# Reshaping a nanobody against a DUF1905 protein

The target is a DUF1905 domain-containing protein, or possibly one domain of it: MELAFTGQVIEWRGPSPYYFVPVPEEESADIREVASLATYGWGVIPVDARIGAIEFTTSLFPKDGHYLLPLKAAVRKPQGLSAGDEVAIELTVRL

The starting nanobody, numbered sequentially rather than by an antibody scheme: EVQLVESGGGLVQAGGSLRLSCVASGISISDDMLAWYRQPPGNERDWVATIIDDATFYADSVKGRFTVSRDNAKNTLYLQMNSLEPEDTATYYCWDQDNKIWGQGTLVTVSS

Co-folded model of the target and the binder:
């Protein structure tokens, strides 16, 4: 399943602060439907992602009925991404 | 050859502790997104914990009892499991998201 969306970079400042992009509601619902049919039924969803010229693999983390895309430093820093920035994201959810 | 090898599983009584290790060879895991999964008998594989950079994330069922960590000098991922319960019985697997490699698994059995 392939998805494309724009999201805003957020910084979650809990006990382990980290940067995420929330997946919008409509795309999150599509992912939930597919996840219920896949062998990966249990919280995190493995994806391939692309932001600009950078391709990377990661997992989506479920949060309050939505999914969060984590931005590891190796992806975020070369593109100069900070909290509040909007980014175009392409995801491939492998089934 | 590239592989991840888990160890530290075994039989333990409820309330006990185990520490699992996952040693990588043929690759460096120091910059990777690493995770632990577990597969209970007769069930599908469940996410347990993830470490990205310095941040750690846990499934609700293990939060407060399990701690994921890594030692980059030893190229090793760890899972400290405390206050074990029979429901924690499973084969535990390490996963390297960046290289898309599973370990072979280590069995943990928690008796009541």
């Amino acid at each position: 399943m392939e998805l494309a969306f724009t999201g805003q970079v957020i910084e979650w400042r809990g006990p382990s602060p980290y940067y995420f992009v929330p997946v919008p509601e409509e795309e999150s619902a599509d992912i939930r439907e597919v996840a219920s049919l896949a062998t990966y039924g249990w919280g995190v969803i493995p994806v391939d992602a692309r932001i600009g010229a950078i391709e990377f693999t990661t997992s989506l983390f479920p949060k309050d009925g939505h999914y969060l895309l984590p931005l590891k430093a190796a992806v975020r820093k070369p593109q100069g991404l900070s909290a509040g920035d909007e980014v175009a994201i392409e995801l491939t959810v492998r089934l | 050859e590239v592989q991840l090898v888990e160890s530290g599983g075994g039989l333990v009584q409820a309330g006990g502790s185990l520490r699992l290790s996952c040693v990588a060879s043929g690759i460096s895991i120091s910059d990777d997104m690493l995770a632990w999964y577990r597969q209970p008998p007769g069930n599908e594989r469940d996410w347990v914990a993830t470490i990205i950079d310095d941040a750690t994330f846990y499934a609700d069922s293990v939060k407060g009892r399990f701690t994921v960590s890594r030692d980059n000098a030893k190229n090793t991922l760890y899972l400290q499991m405390n206050s074990l319960e029979p429901e924690d019985t499973a084969t535990y697997y390490c996963w390297d998201q960046d290289n898309k490699i599973w370990g072979q698994g280590t069995l943990v059995t928690v008796s009541s």

Nothing here has been measured, and every structure and effect on binding is a model's prediction.

## The CDR2 turn and the charged loop residues

What happens to predicted binding when the nanobody's Asp54, in CDR2, changes to Glu? Its original contacts are unknown, because the starting design cannot be placed reliably on the target. Predicted binding goes up. Glu54 makes no lasting contact, so the interface does not explain the gain. This variant becomes the parent, the best design so far, on which the next step builds.

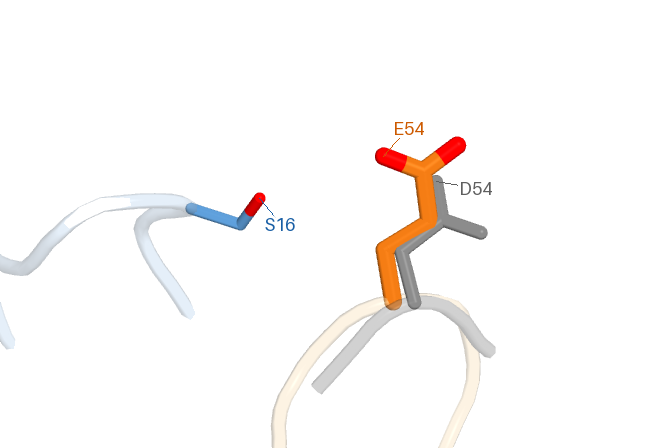
Asp54 to Glu near target Ser16, with the old side chain gray, the new one orange and target residues blue. These views use one predicted model apiece and draw its polar contacts as dashes; the text goes by what most predictions agree on, which may be fewer bonds.

What is the impact of Glu54 to Met, Phe57 to Tyr and Asp98 to Asn together? Glu54 has no regular partner, Phe57 in CDR2 rests against target Tyr18, Phe20 and Phe61, and Asp98 in CDR3 forms a salt bridge with target Lys72. Predicted binding falls sharply, and the pose becomes uncertain. Losing the charge pair is one plausible cause, but the substitutions cannot be separated.

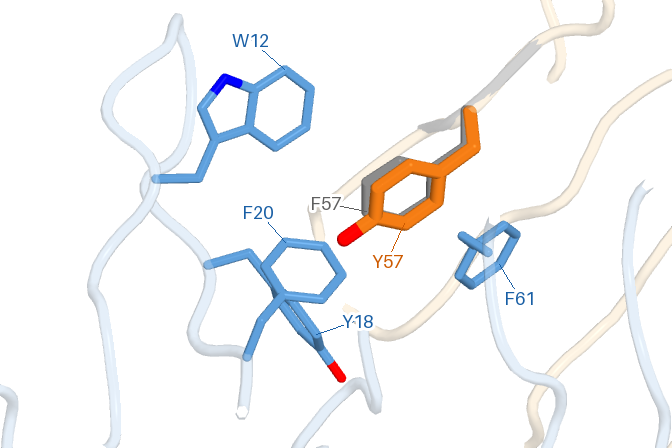
Phe57 to Tyr, overlaid on the parent's pose, with target Trp12, Tyr18, Phe20 and Phe61.

Is the nanobody predicted to bind more tightly or more loosely with Asp31 to Val, Asp98 to Thr and Lys100 to Thr? Asp31 in CDR1 grazes target Lys72, and Asp98 pairs with it. Lys100 in CDR3 forms a salt bridge with target Asp48 and lies against Thr57 and the like-charged Arg94. Much more loosely, the model predicts, with no dependable pose. Threonine can replace neither salt bridge, which may explain the loss.

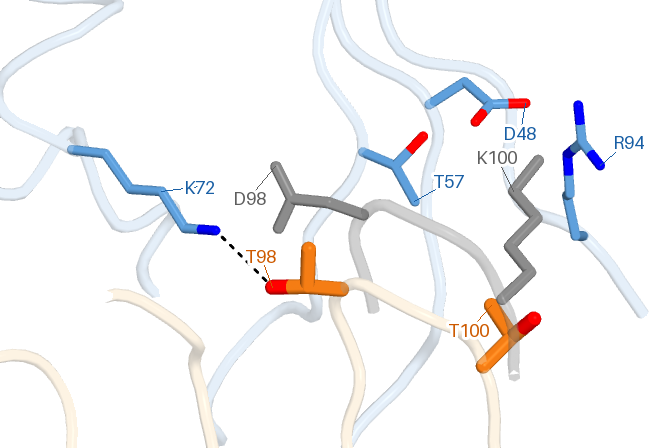
Lys100 to Thr and Asp98 to Thr, with target Asp48, Thr57, Lys72 and Arg94.

## Around target Tyr18 and the Thr57–Ser59 strand

What does Ala55 to Ser do to modelled binding? This CDR2 alanine sits against target Tyr18. Binding is predicted to drop steeply, and the model no longer settles on a placement. A hydroxyl may be poorly suited to a spot where a plain methyl meets an aromatic ring.

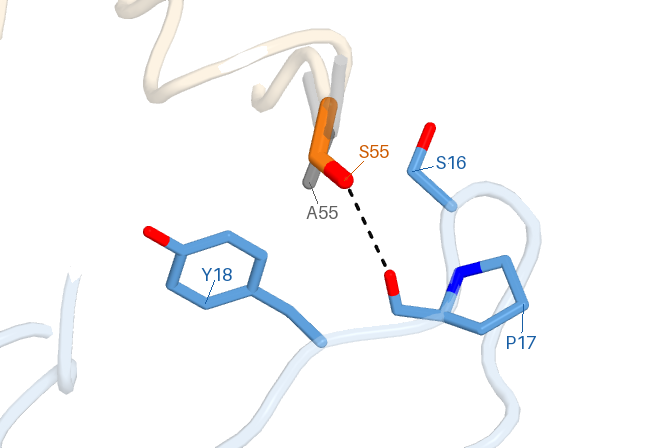
Ala55 to Ser, with target Ser16, Pro17 and Tyr18.

How does Ala55 to Val, a nonpolar change at the same contact with target Tyr18, affect computed binding strength? The predicted strength decreases greatly, again without a reliable pose. Polarity therefore cannot be the whole story. Alanine may suit the shape of this turn, though the contacts do not show why.

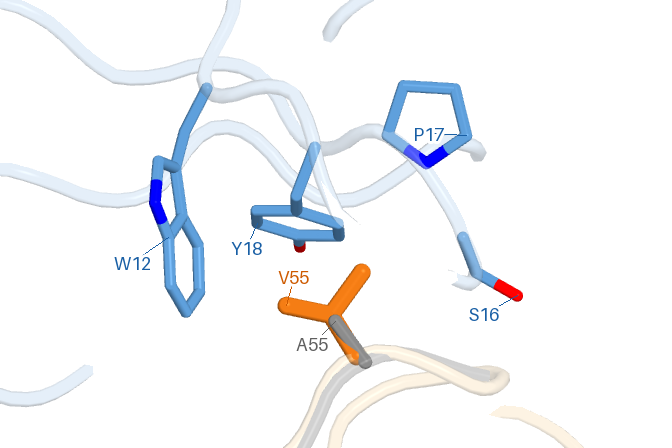
Ala55 to Val, overlaid on the parent's pose, with target Trp12, Ser16, Pro17 and Tyr18.

Is the modelled grip tighter or looser with Asp53 to Val and Gln97 to Leu? Asp53 in CDR2 lies against target Tyr18 and Lys72 and hydrogen bonds to the Ala73 backbone. Gln97 in CDR3 runs along target Thr57, Thr58 and Ser59, hydrogen bonding to them. The grip is predicted to be far looser, with the placement in doubt. Neither new side chain can hydrogen bond, but either substitution could account for the loss.

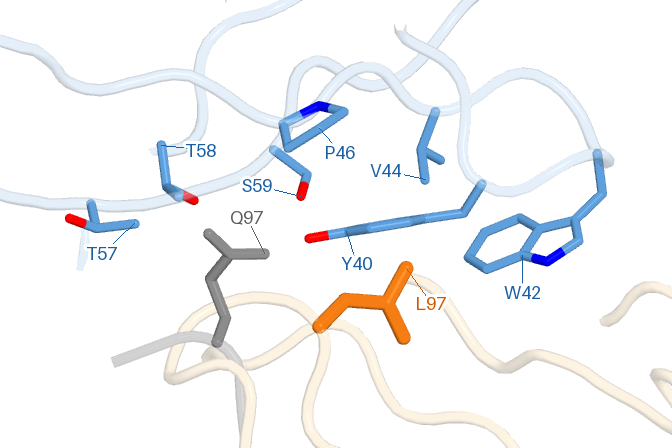
Gln97 to Leu, with target residues including Pro46, Thr57, Thr58 and Ser59.

What becomes of predicted binding with Asp53 to Asn and Lys100 to Gly? Asp53 bonds to the backbone of target Ala73, and Lys100 pairs with target Asp48. Computed binding goes far down, and no clear pose emerges. Asparagine keeps aspartate's size without its charge, while glycine removes a side chain altogether, so lost electrostatic attraction at either site is a possible cause.

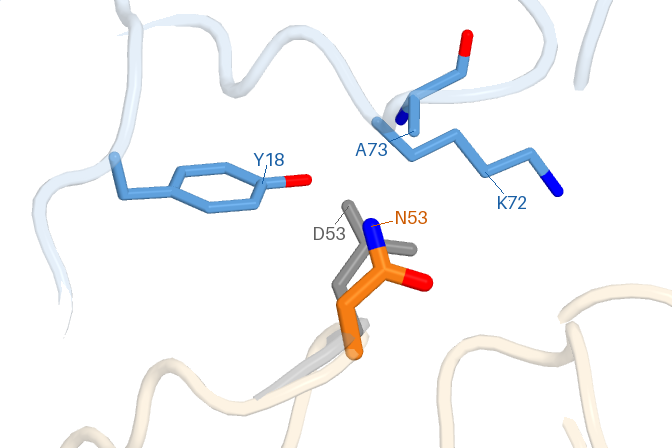
Asp53 to Asn, overlaid on the parent's pose, with target Tyr18, Lys72 and Ala73.

What is the effect of Phe57 to His? The nanobody's phenyl ring sits among target Tyr18, Phe20 and Phe61. Predicted binding decreases sharply, and the pose is unresolved. Histidine is also a flat ring, but probably too polar for this aromatic patch.

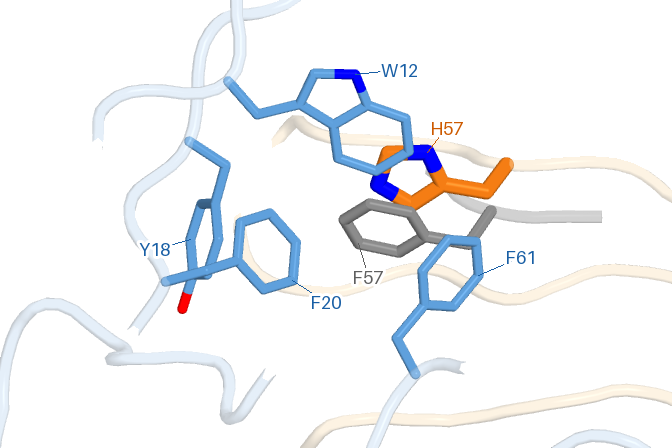
Phe57 to His, with target Trp12, Tyr18, Phe20 and Phe61.

With Phe57 to Leu, facing those same target rings, is the variant predicted to bind more tightly or more loosely than the parent? More loosely, the model predicts, though the loss is milder than with histidine. The pose is again uncertain. Leucine preserves the nonpolar character, which may soften the loss, but offers less surface.

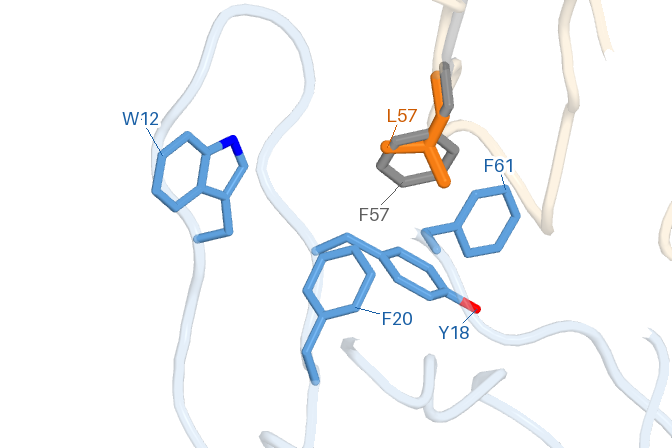
Phe57 to Leu, with target Trp12, Tyr18, Phe20 and Phe61.

What happens when Thr50 and Ile52 both change to Trp? In CDR2, Thr50 touches target Phe61, while Ile52 nestles among target Tyr18, Phe61, Pro70 and Lys72. Binding is expected to fall a long way, and the model cannot dock the variant with confidence. Two bulky indoles may crowd surfaces that already meet closely.

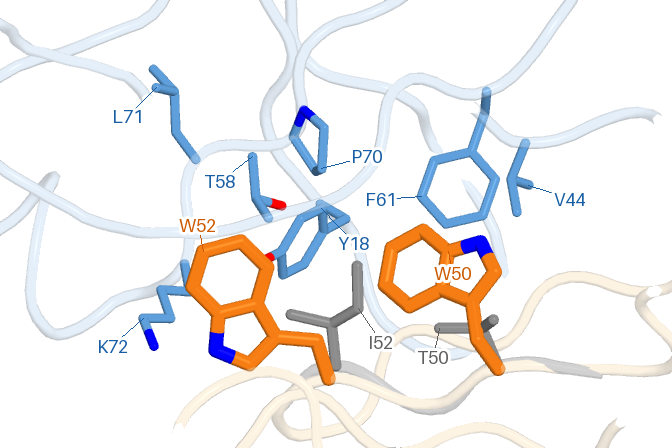
Ile52 to Trp and Thr50 to Trp, overlaid on the parent's pose, with target residues including Tyr18, Phe61, Pro70 and Lys72.

What is the impact of Ile52 to Lys alone, in that niche between target Tyr18, Phe61, Pro70 and Lys72? Predicted binding weakens greatly, leaving no trustworthy pose. The likely problem is a positive charge in mostly nonpolar surroundings, next to the target's own lysine.

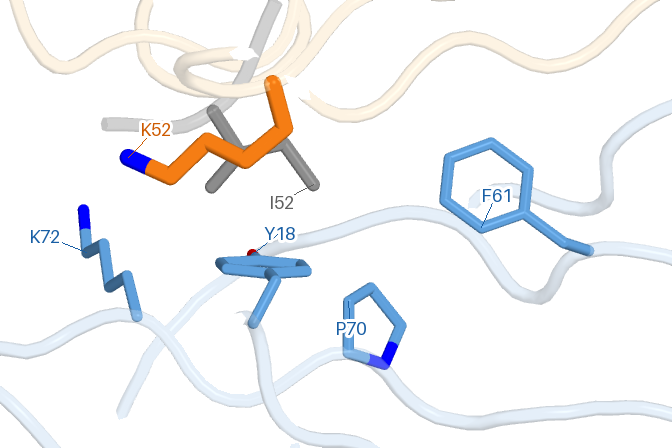
Ile52 to Lys, with target Tyr18, Phe61, Pro70 and Lys72.

## The target's strands and the Tyr40 loop

Do Met33 to Glu and Lys100 to Arg tighten or loosen modelled binding? Met33 in CDR1 lies over target Thr58, Ser59 and Phe61, and Lys100 pairs with target Asp48 beside Thr57 and Arg94. The model predicts much tighter binding, and this becomes the parent. Glu33 hydrogen bonds to target Thr58 and Ser59, including the Ser59 backbone, and Arg100 keeps the salt bridge. A carboxylate can satisfy polar groups that methionine only covers, which is an appealing explanation, although arginine may also contribute.

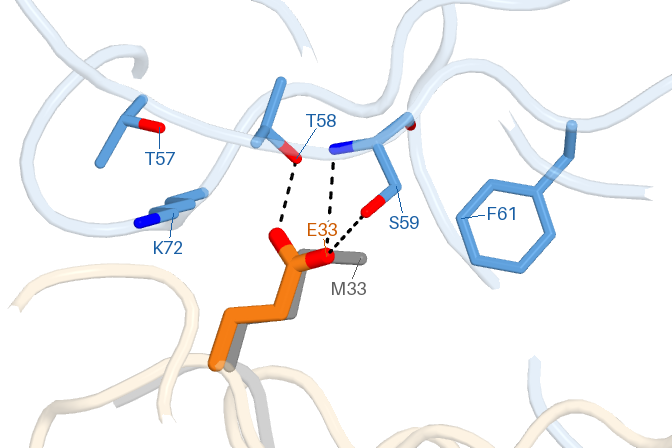
Met33 to Glu, with target Thr57, Thr58, Ser59, Phe61 and Lys72.

What does Trp95 to Asn do? This tryptophan, at the base of CDR3, has no consistent contact with the target. Predicted binding goes up, and the substitution is carried forward. Asn95 only brushes target Tyr40, but other contacts change. The nanobody's Arg45 now bonds to the Tyr40 backbone, Trp47 meets target Trp42, and the Asp31 backbone bonds to target Lys72, while Ile52 and Phe57 lose touch with target Phe61. Removing bulk may let the framework settle against the Tyr40 loop.

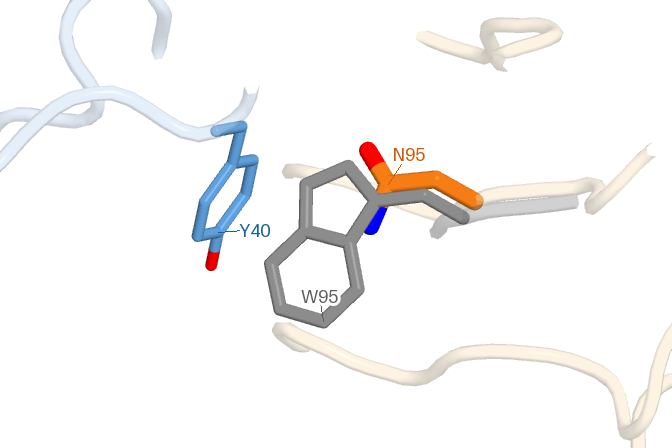
Trp95 to Asn, with target Tyr40.

## Where CDR2 and CDR3 meet the target

How do Thr50 to Tyr, Ala55 to Tyr and Phe57 to Lys affect predicted binding strength? Thr50 touches target Phe61, Ala55 touches Tyr18, and Phe57 touches Tyr18 and Phe20. The computed strength decreases sharply. All three new side chains reach target Phe61, with Tyr50 also meeting Ser59, and Tyr55 meeting Tyr18 and Phe20. However, the nanobody's Trp47 loses Phe61, and the bonds from Asp31 and Arg45 disappear. The added bulk may displace better contacts, or lysine may suit the aromatic patch poorly.

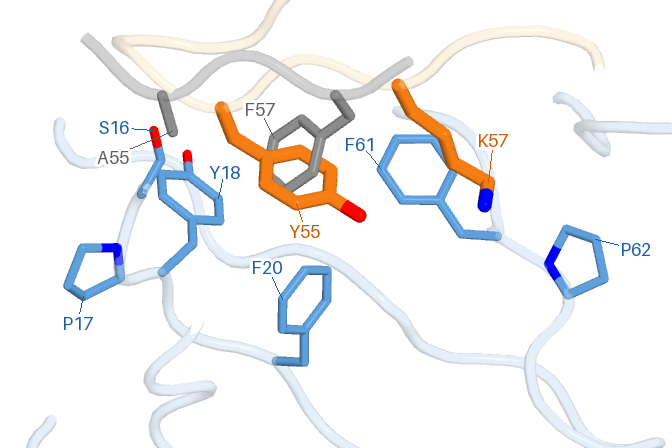
Ala55 to Tyr and Phe57 to Lys, with target residues including Tyr18, Phe20 and Phe61.

Is computed binding tighter or looser with Asp53 to Lys? In this parent, Asp53 hydrogen bonds to target Tyr18 and the Ala73 backbone, alongside Lys72. Far looser is the prediction, with no secure placement. Lysine cannot accept those hydrogen bonds, and it probably repels target Lys72.

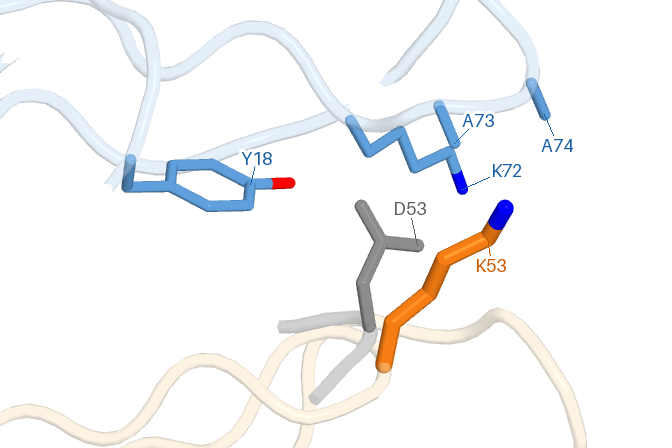
Asp53 to Lys, overlaid on the parent's pose, with target Tyr18, Lys72, Ala73 and Ala74.

What happens with Glu33 to Asp, Asp98 to Thr and Arg100 to Tyr? Glu33 bonds to target Thr58 and Ser59, while Asp98 and Arg100 pair with target Lys72 and Asp48, respectively. Predicted binding plunges, and the pose becomes unreliable. The charges behind both salt bridges are gone, and the shorter Asp33 may not reach the strand. Their separate costs are unknown.

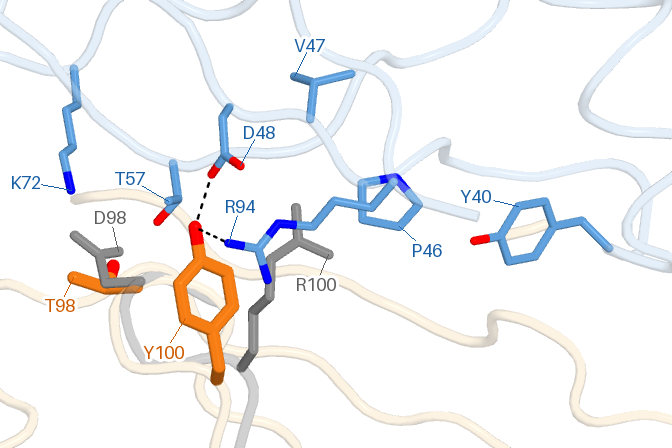
Arg100 to Tyr and Asp98 to Thr, with target residues including Asp48, Thr57, Lys72 and Arg94.

What is the impact of Phe57 to Glu, where the ring rests on target Tyr18 and Phe20? Modelled binding decreases greatly, and the pose is left unsettled. A carboxylate is probably costly to bury against these rings, in keeping with the result for histidine.

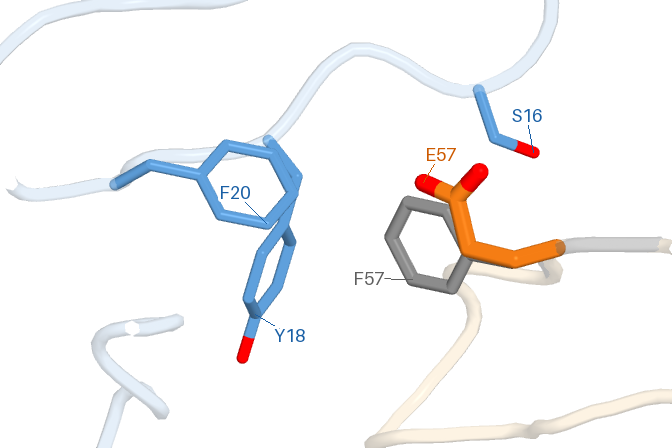
Phe57 to Glu, overlaid on the parent's pose, with target Ser16, Tyr18 and Phe20.

Is combining Phe57 to Leu, Gln97 to Val and Asn99 to Arg expected to give a tighter or looser binder? Phe57 contacts target Tyr18 and Phe20. Gln97 lies along target Pro46, Thr57 and Thr58, bonding to the Thr58 backbone, and Asn99 in CDR3 has no regular partner. Tighter, the model predicts, so this is the new parent. Leu57 touches target Phe20, Val97 touches Thr58, and Arg99 stays free. The nanobody's Asn95 rests more firmly on target Tyr40, while its Thr56 loses a backbone bond to target Ser16. The contacts do not readily explain the gain. Leucine alone lowered predicted binding in an earlier parent, so the accompanying substitutions may compensate, or the context may matter.

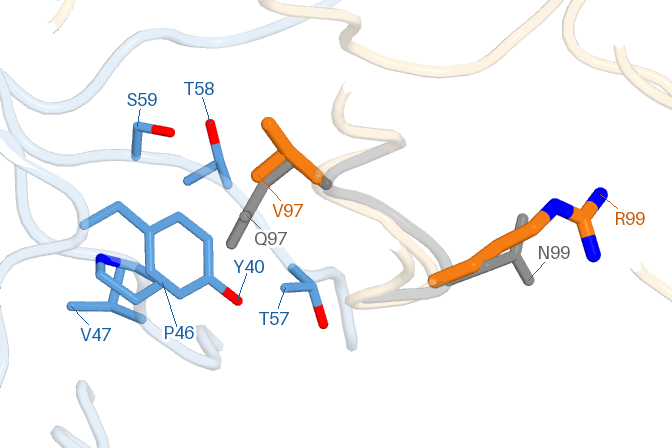
Gln97 to Val and Asn99 to Arg, with target residues including Tyr40, Pro46, Thr57 and Thr58.

What becomes of modelled binding with Glu33 to Thr, Ile52 to Phe and Arg100 to Phe? Glu33 bonds to target Thr58 and Ser59, Ile52 sits among Tyr18, Pro70 and Lys72, and Arg100 pairs with Asp48. Predicted binding drops steeply, and the nanobody shifts on the target. Thr33 makes no lasting contact, Phe52 keeps isoleucine's neighbors, and Phe100 trades the salt bridge for contact with target Tyr40, Pro46, Thr58 and Arg94. The framework's Tyr37 and Arg45 lose their hold on target Tyr40, though Arg45 now meets target Trp42. The new contacts apparently cannot make up for the lost polar ones.

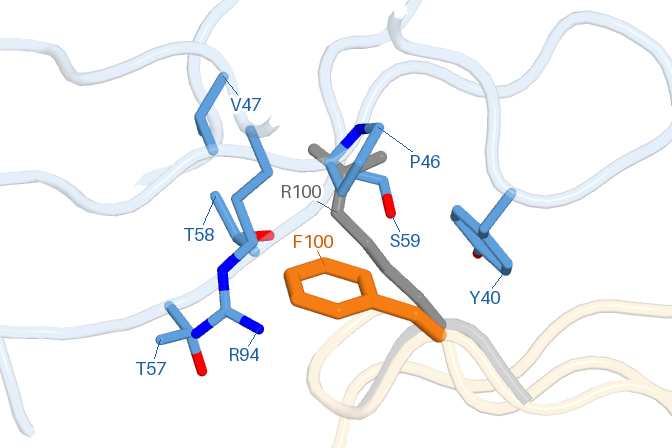
Arg100 to Phe, with the parent overlaid on the new pose and target residues including Tyr40, Pro46, Thr58 and Arg94.

## What this target wants

The best design carries Met33 to Glu, Asp54 to Glu, Phe57 to Leu, Trp95 to Asn, Gln97 to Val, Asn99 to Arg and Lys100 to Arg. It is predicted to bind far better than the start, with a confidently modelled interface.

Its sequence is: EVQLVESGGGLVQAGGSLRLSCVASGISISDDELAWYRQPPGNERDWVATIIDEATLYADSVKGRFTVSRDNAKNTLYLQMNSLEPEDTATYYCNDVDRRIWGQGTLVTVSS

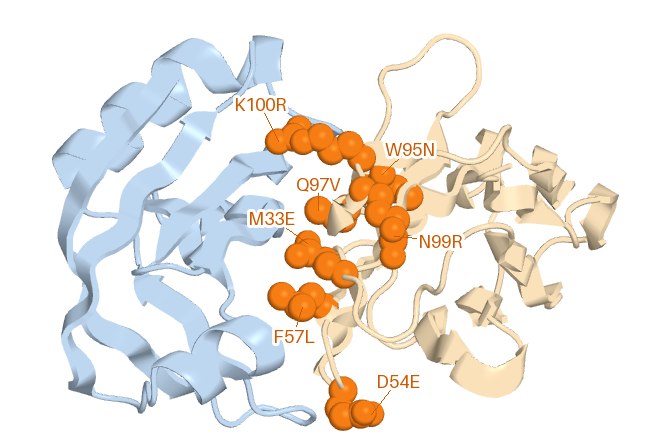
The final complex, with the target pale blue, the nanobody pale orange and side chains that differ from the start as orange spheres.

The predictions favor well-placed charges on the nanobody: Glu33 reaching target Thr58 and Ser59, Asp53 bonding to Tyr18 and Ala73, Asp98 paired with Lys72, and Arg or Lys at position 100 paired with Asp48. Every variant that removes one of these charges fares much worse, although only position 53 is changed alone.

Against the target's aromatic patch, they favor nonpolar side chains: Ile52 by Tyr18 and Pro70, Ala55 on Tyr18, and Phe or, in the final context, Leu at position 57 on Phe20. The nanobody's Thr50 and Trp47 cover target Phe61. Its framework residues Tyr37, Arg45, Trp47 and Trp102 hold the Tyr40–Trp42 loop, where Asn is preferred to Trp at position 95. Glu is also preferred to Asp at position 54, for reasons the contacts do not reveal.

The predictions argue against lysine at positions 52 and 53, polar or charged side chains at 57, and even small changes to Ala55. They also discourage adding several large rings to CDR2, or giving up salt bridges for more nonpolar contact.